Researcher: The target is a Bacteroidota protein containing an Activator of Hsp90 ATPase homologue 1/2-like C-terminal domain. Its sequence, possibly just one domain, is: MKAQVVIQIVYPQPVEQVWKAITDKEAMKIWYFDIPDFQAETGRSFDFYEPGGKNEYHHFALVQQVIPYKKLKHSWANPSHSKGISVLTWELEQLDAGTQVTLTHEGLENLADGGDAFLPENYEKGWNEILHKSLKSYLNNI

The starting design is an 81-residue minibinder: PSRLARETIAALEAFIREAKRLIREIAEEGGDPDIAEALRIRLALAQFHLRQLRADPSQAEKIARDYDRAYESFREVVPLL

The two are predicted to dock like this:
């Protein structure tokens, strides 16, 4: 069964500020994860460990597509827990009210061998917290 | 470096060569671009593991396990070519 998470939110900031927040590794260190090798460039890979807790999760990604101010698409894998690959896509659209961000995490069925931590509902909860709390707060305080 | 580290490096190098060859063949023969993209993702992971293992051979046991898991997934893609 195919599984995906789609979350859409509008931030009041202009698209340039939102794009910088999701593609600048120093910004991401504040609201997201510390990803010291991140570059928003097709063909670049990056990895990081999710902080805290007794379940350390290693994330590996290949940047698949970058359309400045509009789209960042990259793979999402957990090589120490799952043999599968999923895909995470950030899409930005400039609106009169601000910037619409649509986050789509697809192929979650491919991570099922990693156990309950990789259930789609757990990803949905995590992404909602990140978008509605962490990124929202970061953008409101820059 | 340990025997495991040397064997894992050799396996990663062989996988990288084969993945690059397959990606090129798909492009040249008009094959399925989704298969090529899946191979590029696995290629990038193998290249990452090779760099990490060369930089720190003490990680050989972890990287060998992660590679075996990734290789199982690769085998599922290859039979479709």

Where does it sit?

Modeller: Its second helix lies across target strands bearing Asp47, His58, Phe60, Leu62, Gln64 and Ser75. Its third helix meets the target loop running from Pro79 to Ile85. All structures and binding outcomes here are computational estimates, and none has been measured.

Researcher: Is Glu37 to Asn an upgrade over the starting design, our incumbent?

Modeller: No, it's a predicted downgrade. Glu37, on helix 2, rests against the target's Gln64 and hydrogen-bonds to it. Asn makes no lasting contact, probably because it is too short.

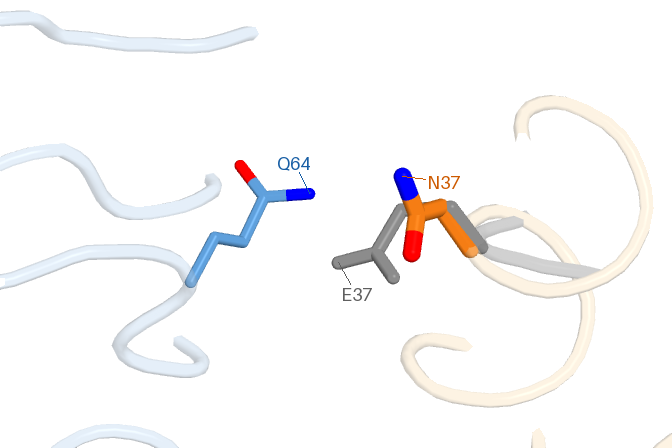
Glu37 to Asn near target Gln64, with the old side chain gray, the new one orange and target residues blue. The close-ups each come from a single predicted structure, whose polar contacts are dashed; the text goes by what most predictions agree on, which may be fewer bonds.

Researcher: Does the variant with Ile41 to Met and Glu72 to Tyr enhance binding?

Modeller: No, it reduces predicted binding. On helix 2, Met keeps Ile's contacts with target Ser75 and Ile85. On helix 3, Tyr loses Glu72's salt bridge to target Lys83, and the binder's Glu76 loses its own. Lost charge pairing is a plausible cause, though neither edit is isolated.

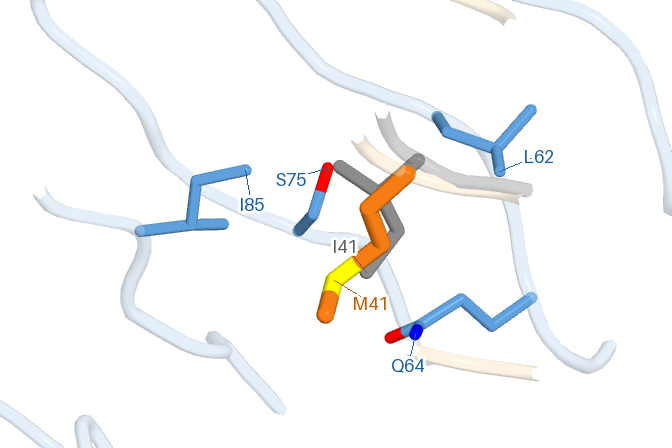
Ile41 to Met, with target Leu62, Gln64, Ser75 and Ile85.

Researcher: What would you anticipate from Phe48 to Trp?

Modeller: Essentially no change in modelled binding. Both rings reach from helix 2 to target Asp47, His58 and Phe60. Trp adds a hydrogen bond to Asp47 without evident benefit, so Phe stays.

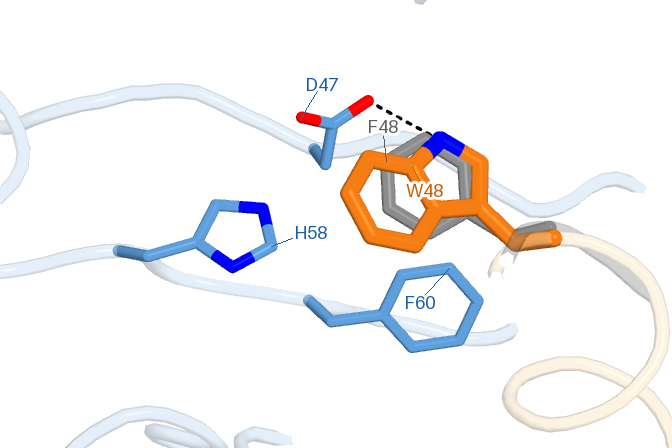
Phe48 to Trp, with target Asp47, His58 and Phe60.

Researcher: Is Phe48 to Arg with Glu72 to Ala an upgrade?

Modeller: No, it's computed to be a downgrade. Arg gains salt bridges to target Asp37 and Asp47 and hydrogen bonds to target Ser45, but leaves His58. The binder's Ala44 slips off target Phe60, and Ala72 cannot pair with target Lys83. The new polar contacts apparently fail to repay those losses.

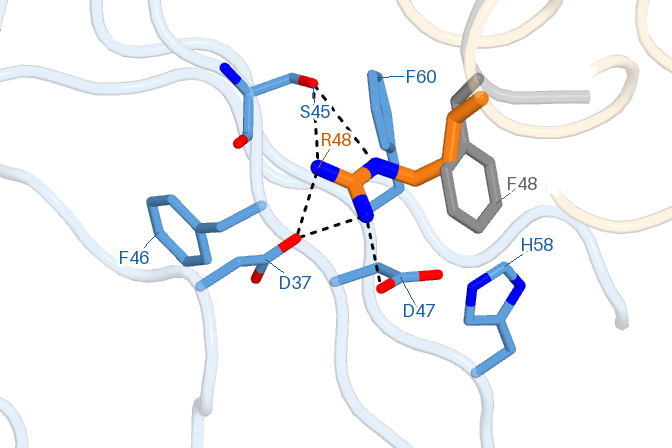
Phe48 to Arg, with target Asp37, Ser45, Asp47, His58 and Phe60.

Researcher: Does Phe48 to His with Asp66 to Met enhance binding?

Modeller: No, predicted binding falls sharply. His hydrogen-bonds to target Asp47 but loses touch with target His58. Met66, on helix 3, still lies against target Pro79 and Ser80, but the hydrogen bonds to Ser80 from binder Asp66 and Lys62 are gone. Either edit could be responsible.

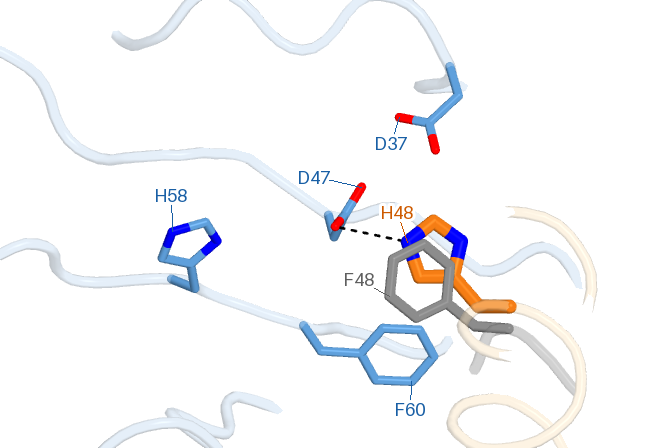
Phe48 to His, with target Asp37, Asp47, His58 and Phe60.

Researcher: What would you expect from Arg42 to Lys with Arg69 to Lys?

Modeller: A large predicted decline, although the charges are preserved. Lys42, on helix 2, still meets target Ile85. Lys69, on helix 3, stays by the loop but lacks Arg's hydrogen bond to the target's Pro79 backbone, and binder Lys62 releases target Ser80. Arginine's reach and broad hydrogen-bonding tip may matter at either position.

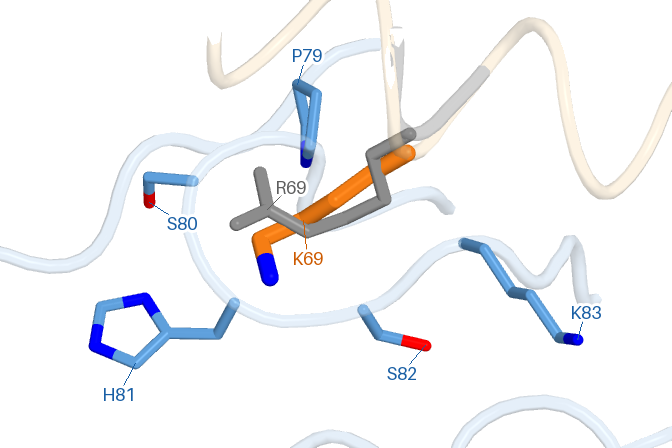
Arg69 to Lys, with the target loop from Pro79 to Lys83.

Researcher: Is Ala44 to Leu an upgrade over the incumbent?

Modeller: No, it's a severe downgrade in the predictions. Ala44, on helix 2, nestles against target Phe60 and Leu62. With Leu, the binder cannot be placed reliably, which suggests there is too little room for the larger side chain.

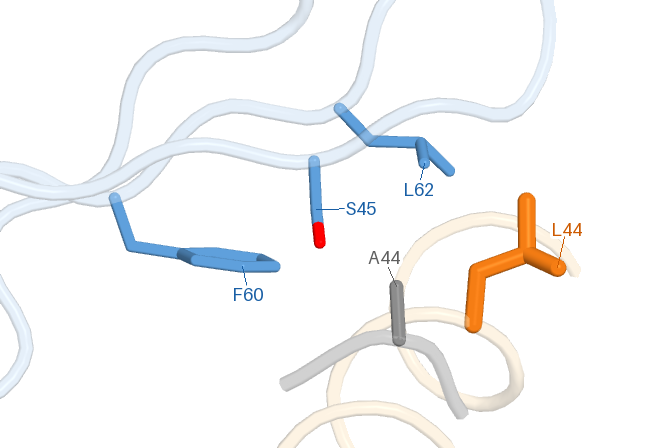
Ala44 to Leu, with target Ser45, Phe60 and Leu62.

Researcher: Does the variant with Ile41 to Glu and Phe48 to Arg enhance binding?

Modeller: No, it greatly reduces modelled binding. The binder sits differently, with neither position holding the target. Arg48 makes contacts in the earlier variant, so a charge replacing Ile41 beside the target's nonpolar Ile85 is suspect, but the combination may matter.

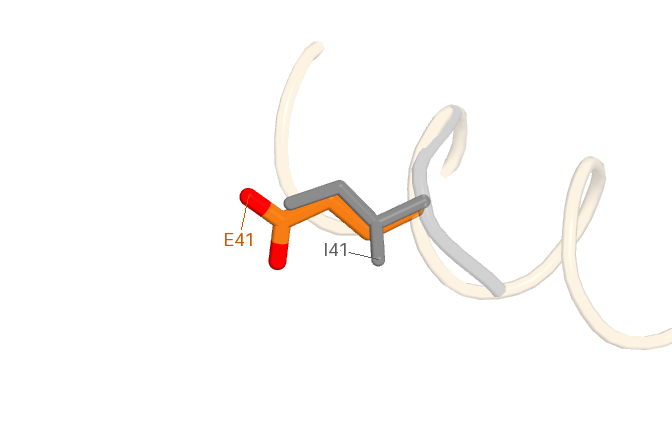
Ile41 to Glu, with the old binder overlaid on the new pose and no target residue close enough to draw.

Researcher: What outcome would you anticipate for Arg42 to Met?

Modeller: A steep computed decline. Met loses Arg's contact with target Ile85. Meanwhile binder Lys62 loses its hydrogen bond to target Ser80, and binder Glu72 fits less closely against target Lys83. Arg42 may help seat the neighbouring helix.

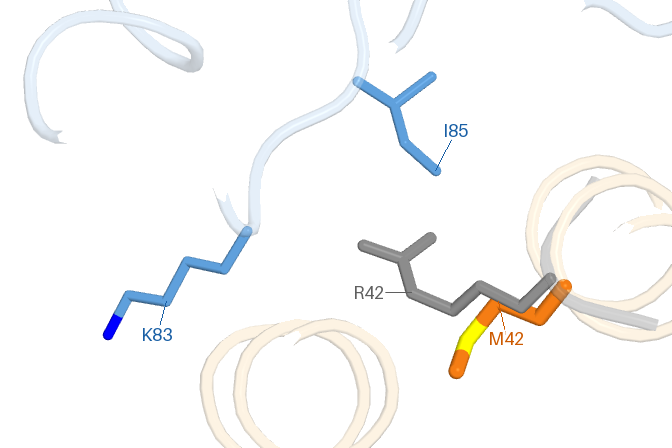
Arg42 to Met, with target Lys83 and Ile85.

Researcher: Is Ala44 to Tyr with Asp66 to Thr an upgrade?

Modeller: No, it's a large predicted downgrade, with no trustworthy bound arrangement. Crowding against target Phe60 and Leu62 would fit the Leu44 result, though removing the binder's Asp66 may contribute.

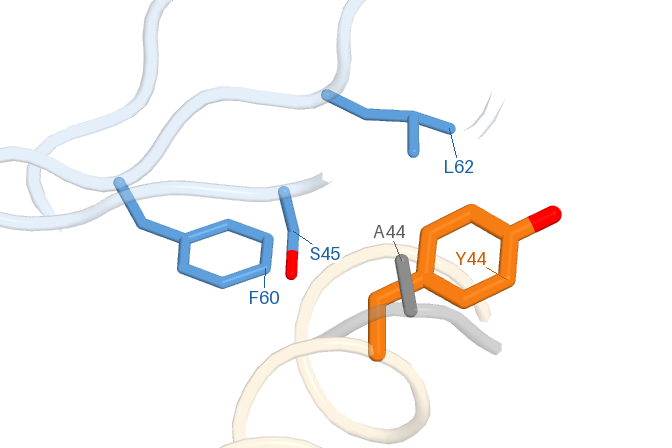
Ala44 to Tyr, with target Ser45, Phe60 and Leu62.

Researcher: Does Arg42 to Lys with Arg69 to Phe enhance binding?

Modeller: No, binding is expected to weaken. Lys42 again keeps target Ile85, but Phe69 gives up Arg's hold on the loop, and binder Glu76 loses its salt bridge to target Lys83. A nonpolar ring seems ill suited to that polar loop. The contacts don't explain why this variant suffers less than the one with Lys69.

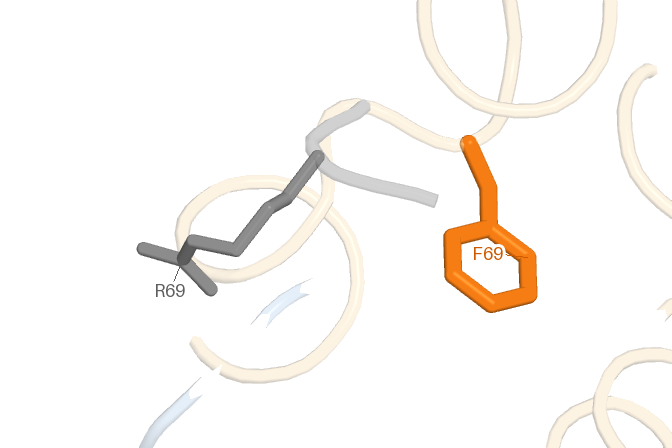
Arg69 to Phe, with the old binder overlaid on the new pose and no target residue close enough to draw.

Researcher: What would you anticipate from Gln52 to Lys?

Modeller: A predicted improvement, and this variant becomes the incumbent. Neither side chain at this helix 2 position keeps in touch with the target, so contacts don't explain it. A longer-range effect of the added charge is one possibility.

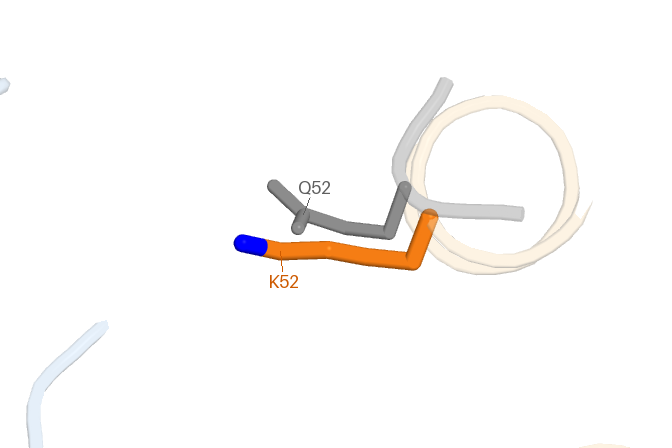
Gln52 to Lys, with no target residue near enough to show.

Researcher: With Lys52 carried forward, is Arg3 to Glu with Asp66 to Gln an upgrade?

Modeller: No, it's modelled as a major downgrade. Position 3, on helix 1, is off the interface either way. Gln66 touches target Ser80 but loses the hydrogen bond and the contact with target Pro79. Binder Lys62 also stops bonding to Ser80. That echoes the Met66 variant, though the charge reversal at position 3 could count too.

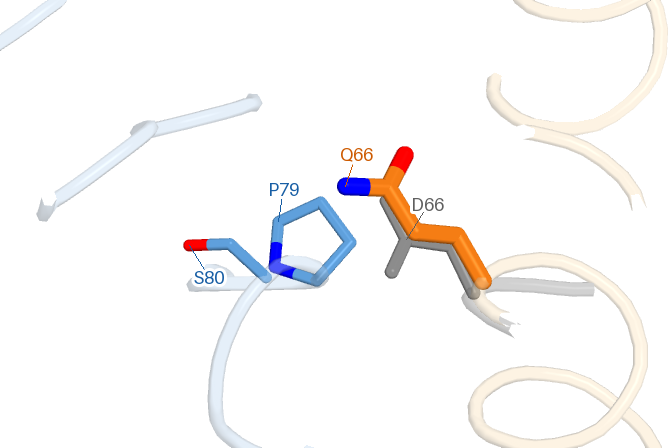
Asp66 to Gln, with target Pro79 and Ser80.

Researcher: Does Arg40 to His with Lys62 to Arg enhance binding?

Modeller: No, it strongly reduces predicted binding. Position 40, on helix 2, only grazes target Leu62 before and after. On helix 3, Arg62 merely brushes target Ser80, where Lys makes a hydrogen bond. That loss may explain the drop, but the edits aren't separated.

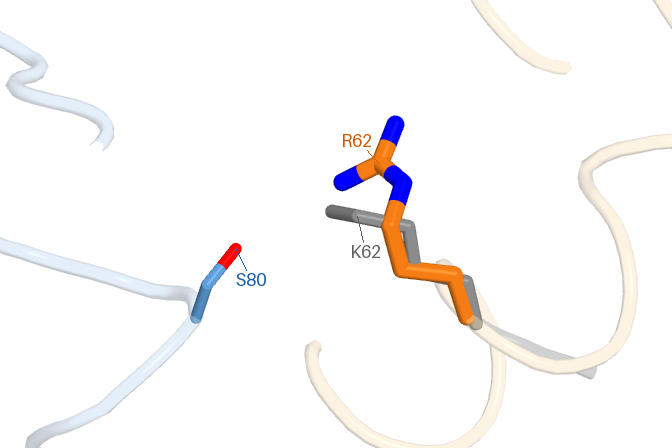
Lys62 to Arg, with target Ser80.

Researcher: What would you expect from Pro1 to Met with Phe15 to Met?

Modeller: A computed improvement, so both edits join the incumbent. Position 1 begins the chain and position 15 lies in helix 1. Neither engages the target before or after, so contacts offer no explanation, and neither edit can be credited alone.

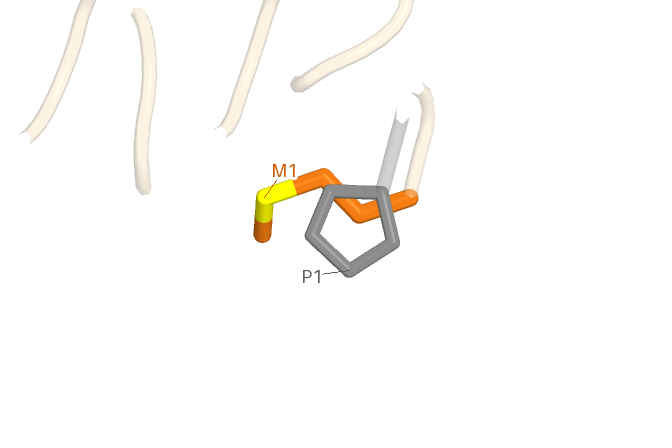
Pro1 to Met, with no target residue near enough to show.

Researcher: Is Glu37 to Met an upgrade over that incumbent?

Modeller: No, it's a predicted sideways move, and Glu stays. Met loses the hydrogen bond to target Gln64 but still leans against it. Taken with the Asn result, this suggests that reaching Gln64 matters more than bonding to it.

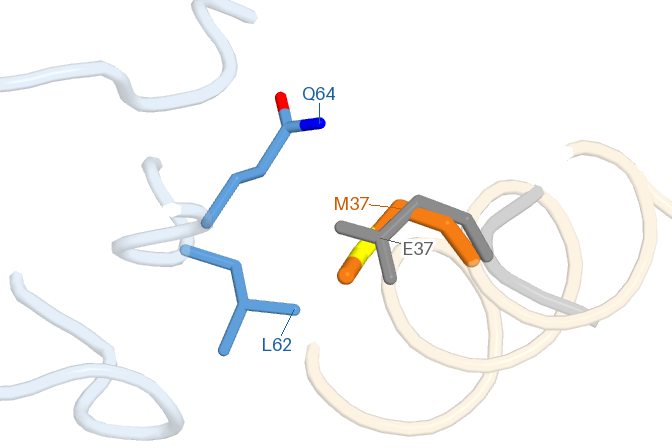
Glu37 to Met, with target Leu62 and Gln64.

Researcher: Which design comes out best overall?

Modeller: The one carrying Pro1 to Met, Phe15 to Met and Gln52 to Lys. It is predicted to bind better than the start, with a confidently modelled interface. Its sequence is: MSRLARETIAALEAMIREAKRLIREIAEEGGDPDIAEALRIRLALAQFHLRKLRADPSQAEKIARDYDRAYESFREVVPLL

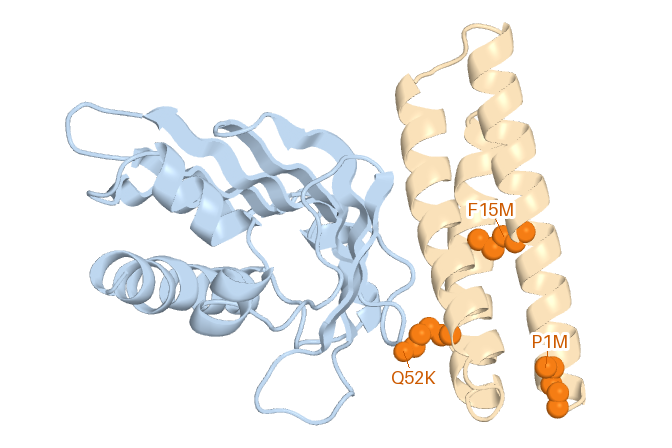
The final complex, with the target pale blue, the binder pale orange and the side chains that differ from the start as orange spheres.

Researcher: What does this target want from a binder?

Modeller: On the binder's helix 2, the predictions favor a close, largely nonpolar fit: Ile41 by target Ser75 and Ile85, a small Ala44 against target Phe60 and Leu62, and Phe or Trp at 48 over target His58 and Phe60. Binder Leu45 also meets Phe60, but no variant tests it. Position 37 seems to need enough length to reach target Gln64, and Arg is preferred at 42.

On helix 3, they favor polar partners for the target loop: binder Lys62 and Asp66 for Ser80, binder Arg69 for the loop's backbone, and binder Glu72, Ser73 and Glu76 for Lys83. That evidence comes from contacts and paired edits, so individual roles are less certain.

The predictions argue against bulk at 44 and Met at 42 and, more tentatively, against charges at 41 or 48 and even like-for-like swaps that cost hydrogen bonds to the loop. They favor keeping this interface intact, with the gains here coming from positions outside it.